A tryptophan on a loop marks one end of this site on the target, an antirestriction protein from Pseudoduganella. From there the surface runs over a hydrophobic patch and along a helix to a cluster of tyrosines. The binder is a 63-residue minibinder with two helices joined by a loop.

Target sequence: MDCSNGNAVVERVVRAQRVGEAGRIDCLPRHFGVMGIVAEHATYGTLARLSENYRGGYWHYYELDNGGFYMAPDGDKPYLMIVEGNGYEGIVSPDAAGIIACAMVYSHLSFRWDGAQFVRAFHQLREFIFMHGEHTDILQALD

Starting binder: LREQLAFVEGYDDILEEAREPLKKQGGYSEKEVEKLLKKYRKQGKKEYKKVKKLVAEEEARNN

In silico complex, binder last:
Amino acid sequence: MDCSNGNAVVERVVRAQRVGEAGRIDCLPRHFGVMGIVAEHATYGTLARLSENYRGGYWHYYELDNGGFYMAPDGDKPYLMIVEGNGYEGIVSPDAAGIIACAMVYSHLSFRWDGAQFVRAFHQLREFIFMHGEHTDILQALD
Amino acid sequence: LREQLAFVEGYDDILEEAREPLKKQGGYSEKEVEKLLKKYRKQGKKEYKKVKKLVAEEEARNN
Repeated sequence: MDCSNGNAVVERVVRAQRVGEAGRIDCLPRHFGVMGIVAEHATYGTLARLSENYRGGYWHYYELDNGGFYMAPDGDKPYLMIVEGNGYEGIVSPDAAGIIACAMVYSHLSFRWDGAQFVRAFHQLREFIFMHGEHTDILQALD
Repeated sequence: LREQLAFVEGYDDILEEAREPLKKQGGYSEKEVEKLLKKYRKQGKKEYKKVKKLVAEEEARNN
């Protein structure tokens, strides 16, 4: 019962906190350095490819208490997501749509020369995904 | 290493292409865009010097 090593697998609740307007400008440069602009731009394009009803607009940034980050579109409009690679089709909230897009971007960028930071970002986001109310749809889109 | 060099040499173009997306999707005012791009440029200069030094060391090793 009692594990003296203390290194046993510990699954904790990962929470997201929306970044206020004052904190936005430092957010992505701190998380990803020079690649922050690349990650942000790629995320907008990724959602545009996955959902024909995405028409741009404002995005919120979120800090995860495990050190991770994601961003998601503002508003309440649901997104029809179509992922051709695995056949997923589903309707998700703006928050879930952003999470899916970010995770795909992190996976893609993890193969670049500075990929280790994106491997870490992907795993940090994945921990949050397991706690998310839409985890089934998110995980199916990412499968 | 070559991919890193191409990235740092083209970084200013990447930043200029990002101006409109930063305003439209990022919600930044023009003043905020300039501040953000200035921050990225400082990081980009540091990365450029680092990559150029690595390239020079690799070329010296191969001579």

Every structure and outcome here is a computed prediction, untested by experiment. Each candidate makes replacements in the running best, initially the starting binder, and is compared with it.

## Candidate 1

Q: What do F7H and E32M do to the predicted strength of the complex?

A: They weaken it greatly. In the binder's first helix, Phe7 lies against target Val34, Met35, Val38 and Trp113; the smaller, more polar histidine keeps only Trp113. On the second helix, Met32 gains contact with target Ile25, which binder Tyr28 loses. Uncovering the hydrophobic patch is the likelier cost.

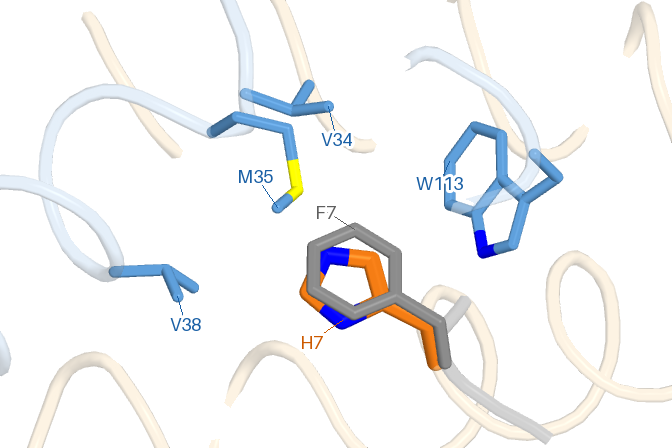
F7H beside target Val34, Met35, Val38 and Trp113, with the old side chain gray, the new orange and the target blue. Only one of the repeated predictions is pictured each time, with dashes for its possible hydrogen bonds; a bond that most other predictions lack is treated as absent in the text.

## Candidate 2

Q: Does predicted binding survive Q25R and G44L intact?

A: No, it weakens. At the end of the first helix, Arg25 keeps glutamine's contact with target Tyr44 but loses the packing and backbone hydrogen bond with Trp59. Leu44, like the glycine before it, only grazes target Val34, while neighbouring binder Gln43 loses its hydrogen bond to target Pro29. Either replacement could be responsible.

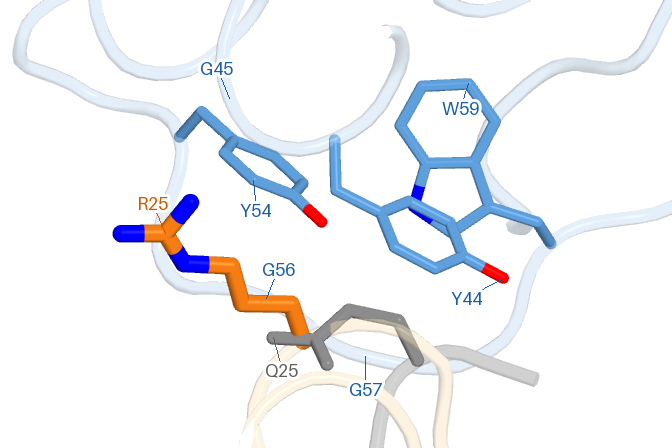
Q25R near target Tyr44, Tyr54 and Trp59.

## Candidate 3

Q: If you tried L22A and Y40W, what would you anticipate for binding?

A: A steep predicted decline. Binder Leu22 and Tyr40 meet target Ile37 from opposite helices, and Tyr40 also covers Pro29 and Gly36 and hydrogen-bonds to Ile37's backbone. Shrinking one while enlarging the other may spoil that fit, but the candidate cannot be placed reliably, so its contacts are unknown.

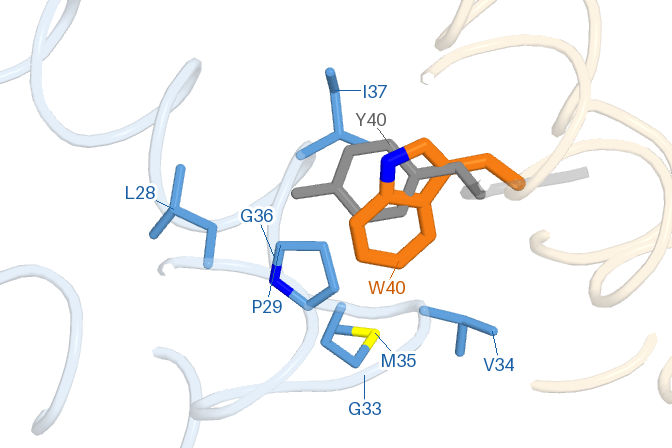
Y40W with target Pro29, Gly36 and Ile37.

## Candidate 4

Q: Can you tell me whether Q25R alone improves or worsens predicted binding?

A: Neither; it looks neutral. Arginine gives up target Trp59 but lies against Tyr44, Ala48 and Tyr54, with its backbone hydrogen-bonded to Tyr54, apparently an even trade. This points to G44L, or the combination, in candidate 2.

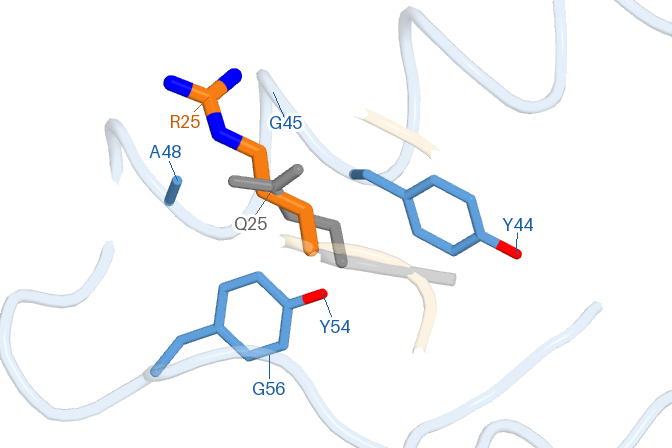
Q25R near target Tyr44, Ala48 and Tyr54, with the old binder overlaid on the new pose.

## Candidate 5

Q: What do K35E and Q43L do to the modelled strength of the complex?

A: They strengthen it. Both sit on the second helix, where Glu35 rests on target Ile25 as lysine did. Leu43 gives up glutamine's hydrogen bond to the backbone of target Pro29 and packs against that residue as well as Gly33. A nonpolar side chain plausibly suits the proline ring, though neither replacement is isolated. Both enter the running best.

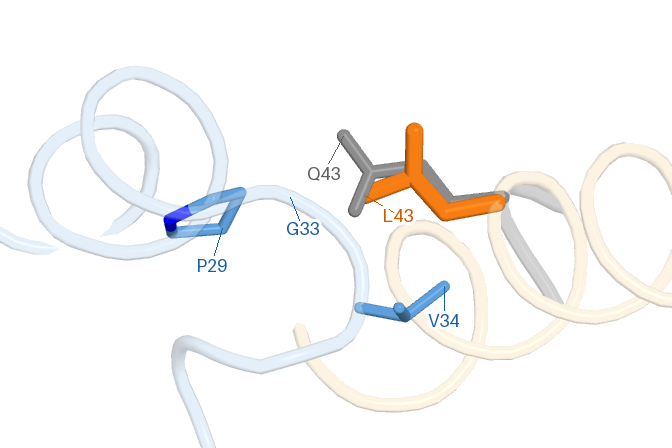
Q43L beside target Pro29, Gly33 and Val34.

## Candidate 6

Q: Is binding expected to survive F7E and P21V intact?

A: No, it weakens sharply. Val21 keeps proline's contacts with target His41 and Tyr44. Glu7, however, holds none of phenylalanine's, and binder Glu3 slips off target Trp113. A charged carboxylate probably makes a poor partner for this oily patch.

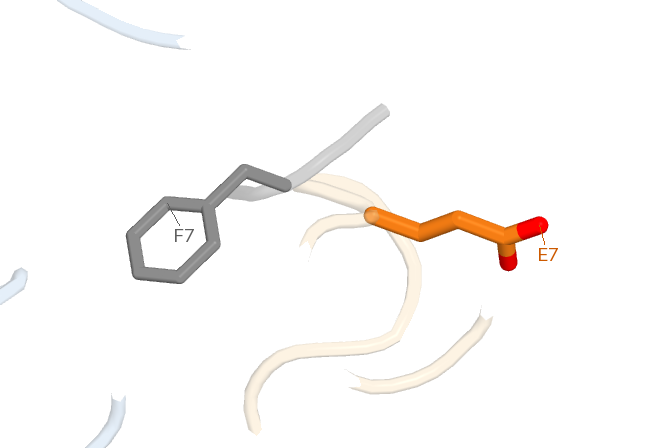
F7E, with the old binder overlaid on the new pose.

## Candidate 7

Q: If you tried Q25L, what binding outcome would you anticipate?

A: A predicted improvement. Where glutamine lay on target Tyr44 and Trp59, leucine lies on Tyr44 and Tyr54. Its backbone hydrogen-bonds to target Tyr54, Trp59 and Gly57, and binder Gly27 also bonds to Gly57. Some contacts with target Arg24 and Ile25 go, but the reseated turn seems to outweigh them. Q25L is carried forward.

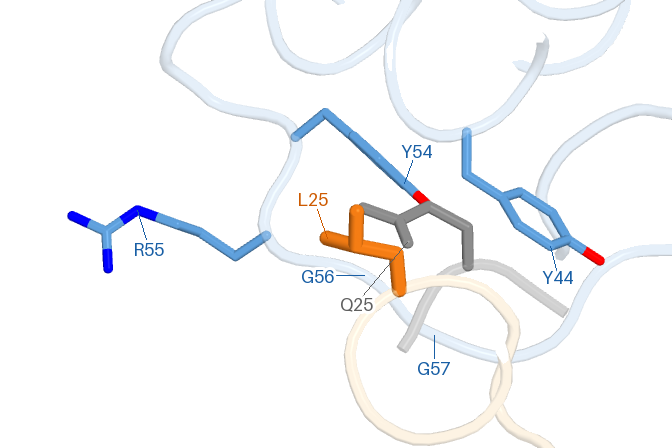
Q25L among target Tyr44, Tyr54 and Gly57, with the old binder overlaid on the new pose.

## Candidate 8

Q: Do F7D and E32D improve or worsen predicted binding?

A: They worsen it. Asp32 escapes glutamate's closeness to the like-charged target Glu21 but finds no lasting partner. Asp7 abandons the hydrophobic patch, and binder Glu3 loses target Arg112 and Trp113. Again, removing the phenylalanine is the likely cause.

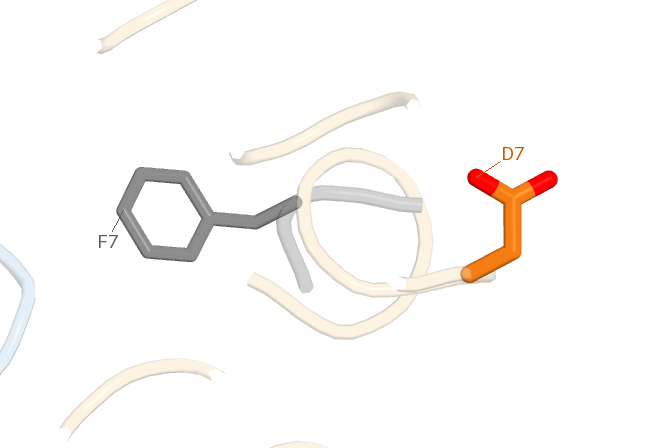
F7D, with the old binder overlaid on the new pose.

## Candidate 9

Q: What are L25I and Y28W predicted to do to the strength of the complex?

A: Weaken it greatly. Ile25 still touches target Tyr44 and Tyr54 but loses the backbone hydrogen bonds to Tyr54 and Trp59. In the binder's loop, Trp28 packs on target Arg24, Ile25 and Tyr61 and still bonds to Glu40, but lacks tyrosine's hydrogen bond to Tyr61. Extra packing apparently cannot repay the lost bonds.

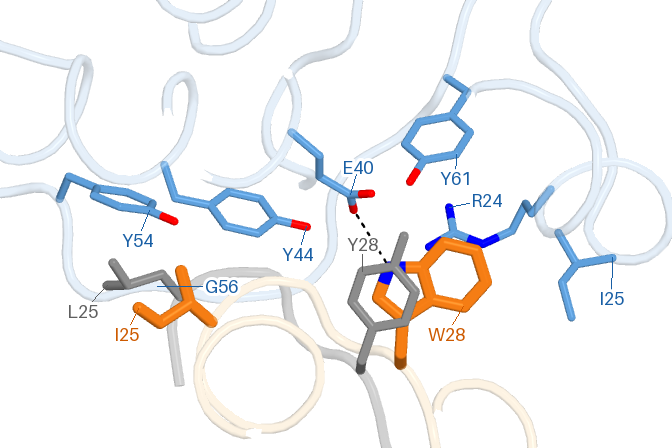
L25I and Y28W with target Arg24, Glu40, Tyr44, Tyr54 and Tyr61.

## Candidate 10

Q: Does modelled binding survive E3F and K39N intact?

A: No, it weakens. Near the binder's N-terminus, Phe3 keeps target Trp113 but loses glutamate's salt bridge to Arg112. On the second helix, Lys39 lay across target Ile25 and Pro29 and paired with Asp26; the short, neutral asparagine hardly reaches the surface. Either loss could matter.

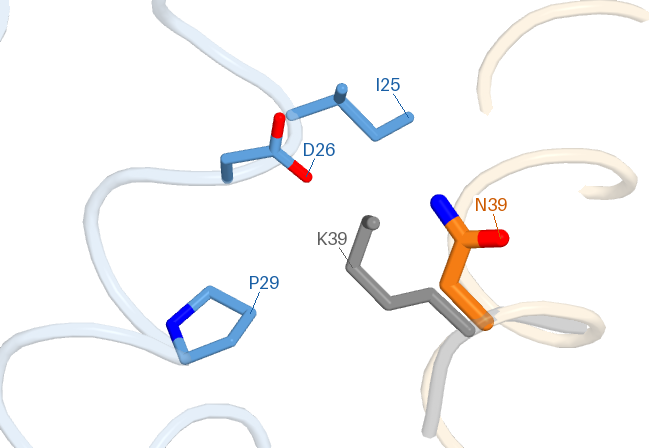
K39N near target Ile25, Asp26 and Pro29.

## Candidate 11

Q: If you tried Y28R and L37F, what would you expect for binding?

A: A predicted improvement. Arg28 turns tyrosine's hydrogen bond with target Glu40 into a salt bridge, keeps the bond to Tyr61 and adds one to Arg24's backbone. Binder Glu32 now pairs with target Arg24, perhaps offsetting the two arginines' repulsion. Phe37, like leucine, only brushes target Ile37, so Arg28 is the likelier contributor. Both join the running best.

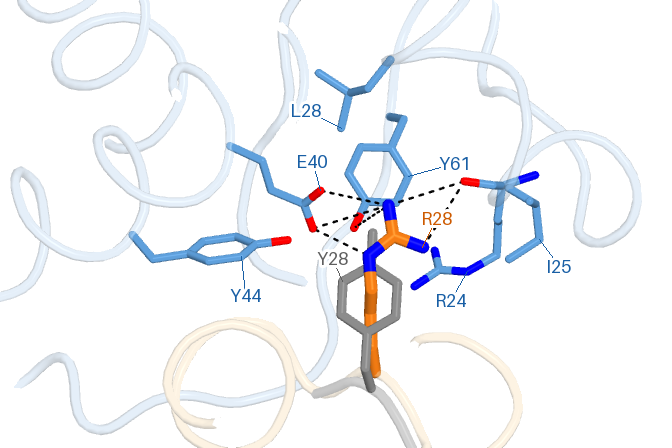
Y28R among target Arg24, Glu40 and Tyr61.

## Candidate 12

Q: Can you tell me whether E17V improves or worsens predicted binding?

A: Neither. Glutamate and valine alike only skim target His41 from the first helix, so there is probably little to gain or lose. The running best keeps Glu17.

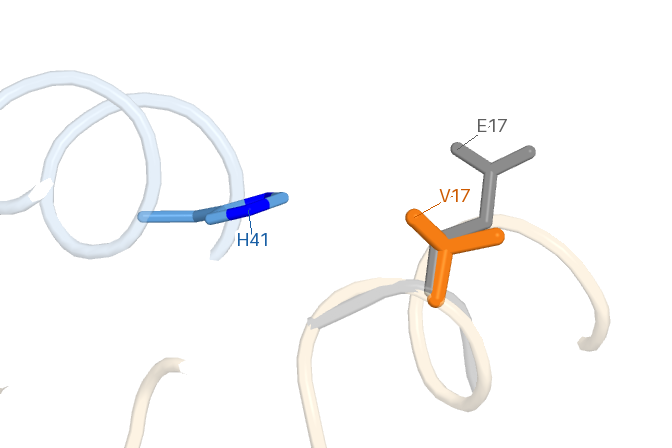
E17V beside target His41.

## Candidate 13

Q: What do L25K and E35R do to the computed strength of the complex?

A: Nothing notable. Lys25 loses leucine's packing on target Tyr54 but retains Tyr44 and the backbone hydrogen bonds, suggesting that the turn's shape matters more than a strictly nonpolar side chain. Arg35 rests on target Ile25 despite the reversed charge. Neither is adopted.

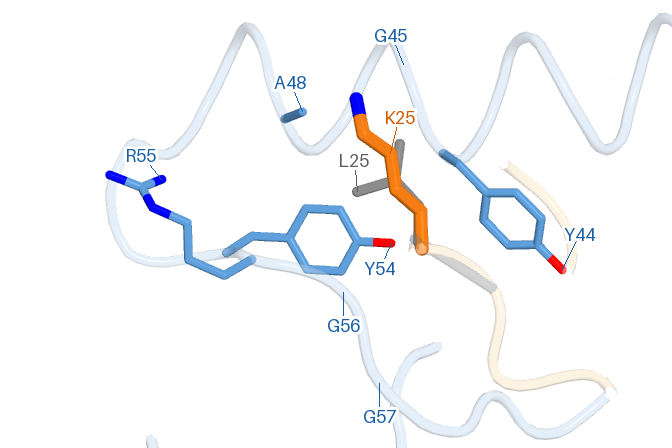
L25K near target Tyr44, Tyr54 and Gly57.

## Candidate 14

Q: Does predicted binding survive E35V intact?

A: Yes, essentially unchanged. Valine touches target Ile25, as glutamate, lysine and arginine all do. This tolerance hints that Q43L supplied the gain in candidate 5. Glu35 stays.

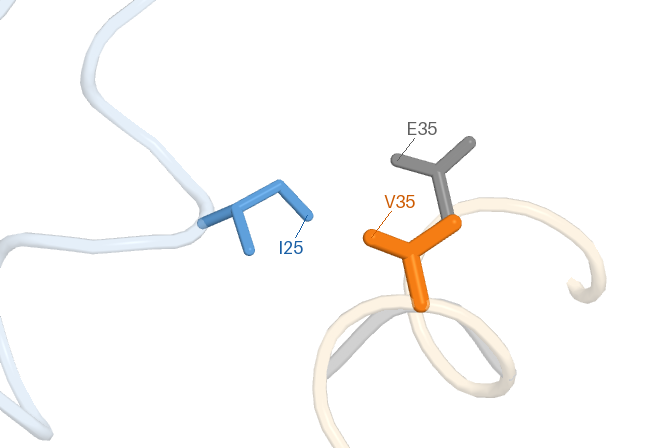
E35V against target Ile25.

## Candidate 15

Q: If you tried E3R and L15F, what would you anticipate for binding?

A: A predicted decline. Arg3 keeps target Trp113 but cannot pair with Arg112. In mid-helix, Phe15 adds target Val34 to leucine's contact with Ile37, yet binder Phe7 loses Val34 and Val38, and binder Tyr11 loses its hydrogen bond to Val34's backbone. The larger ring may displace its neighbours.

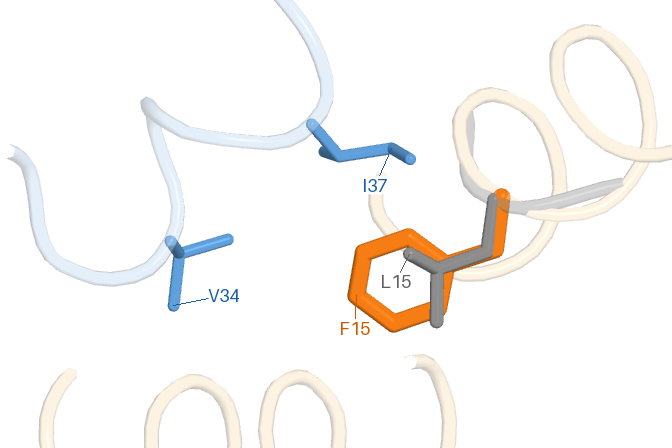
L15F beside target Val34 and Ile37.

## Candidate 16

Q: Do L25F and R28W improve or worsen modelled binding?

A: They worsen it. Phe25 preserves leucine's contacts and adds target Gly56. Trp28 packs on target Arg24, Ile25 and Tyr61 but holds Glu40 by a hydrogen bond instead of a salt bridge, and binder Glu32 loses target Arg24. The dismantled charge network looks the likelier cause.

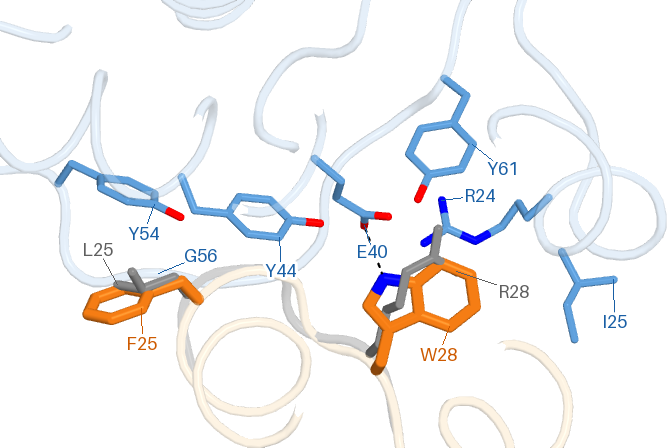
L25F and R28W with target Arg24, Glu40, Tyr44, Tyr54 and Tyr61.

## Candidate 17

Q: What does E3Q do to the predicted strength of the complex?

A: Nothing notable, and Glu3 stays. Glutamine still lies on target Trp113, and the salt bridge to Arg112 proves dispensable in the model. That shifts suspicion toward K39N and L15F in candidates 10 and 15, although phenylalanine or arginine here could carry its own cost.

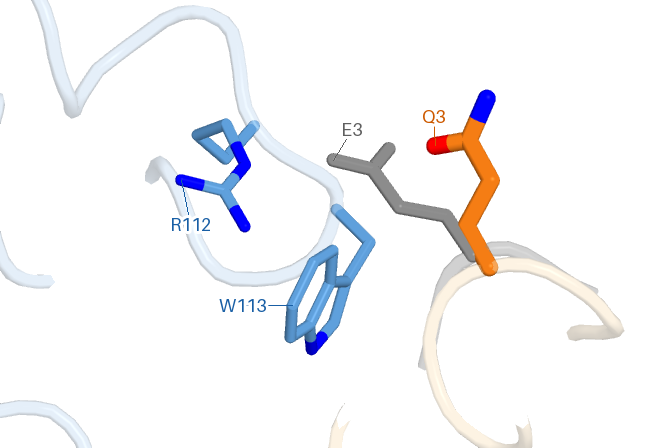
E3Q beside target Arg112 and Trp113.

## Candidate 18

Q: Is binding predicted to survive Y11W and R28W intact?

A: No, it weakens. Trp11 covers target Val34 and Ile37 but, lacking tyrosine's hydroxyl, loses the bond to Val34's backbone. Trp28 hydrogen-bonds to target Glu40 and Tyr44, yet the salt bridges to Glu40 and Arg24 vanish again. Both replacements may contribute.

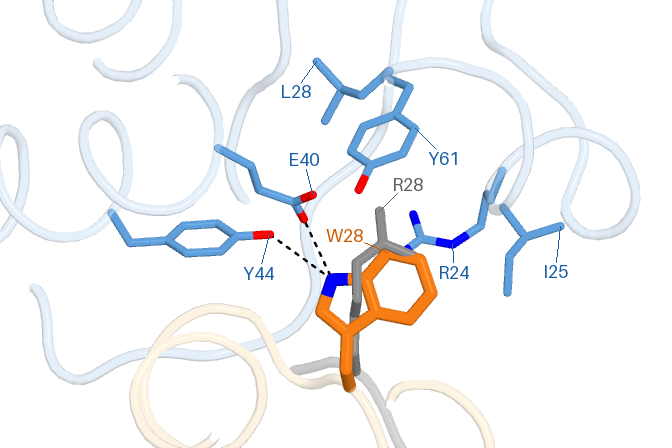
R28W near target Ile25, Glu40, Tyr44 and Tyr61.

## Candidate 19

Q: If you tried L15W and L43E, what binding outcome would you expect?

A: A predicted decline. Trp15 scarcely touches target Ile37, where leucine sat closely, and Glu43 leaves target Pro29 and Gly33, merely grazing Val34. Each gives up nonpolar packing, one presumably through bulk and the other through charge.

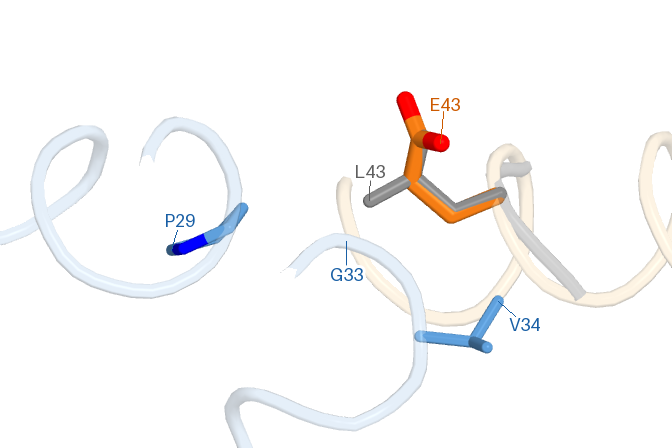
L43E near target Pro29, Gly33 and Val34.

## What this target wants

The best design overall is candidate 11, carrying Q25L, Y28R, K35E, L37F and Q43L. It is predicted to bind far better than the start, in a confidently modelled pose.

Final binder: LREQLAFVEGYDDILEEAREPLKKLGGRSEKEVEELFKKYRKLGKKEYKKVKKLVAEEEARNN

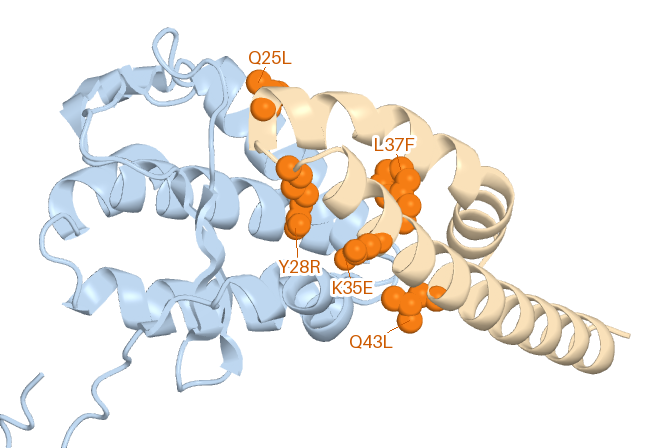
The final complex, with the target pale blue, the binder pale orange and the replaced side chains as orange spheres.

The predictions favor a close nonpolar fit: binder Phe7 between target Val34, Met35, Val38 and Trp113, binder Leu15 and Leu22 on target Ile37, and binder Leu43 on target Pro29. Binder Tyr11 and Tyr40 add hydrogen bonds to the target's backbone.

At the turn, they favor a residue 25, such as leucine, that lies on target Tyr44 while its backbone bonds to Tyr54, Gly57 and Trp59. Charges appear useful where binder Arg28, Glu32 and Lys39 meet target Glu40, Arg24 and Asp26, respectively. Binder positions 17 and 35 look tolerant, and position 3 accepts glutamine.

The predictions disfavor polar or acidic residues at binder position 7, an acid at 43, a short side chain at 39, and bulkier rings at 11, 15, 28 and 40. These warnings all come from paired replacements, so they are firmest where the pattern recurs, at positions 7 and 28.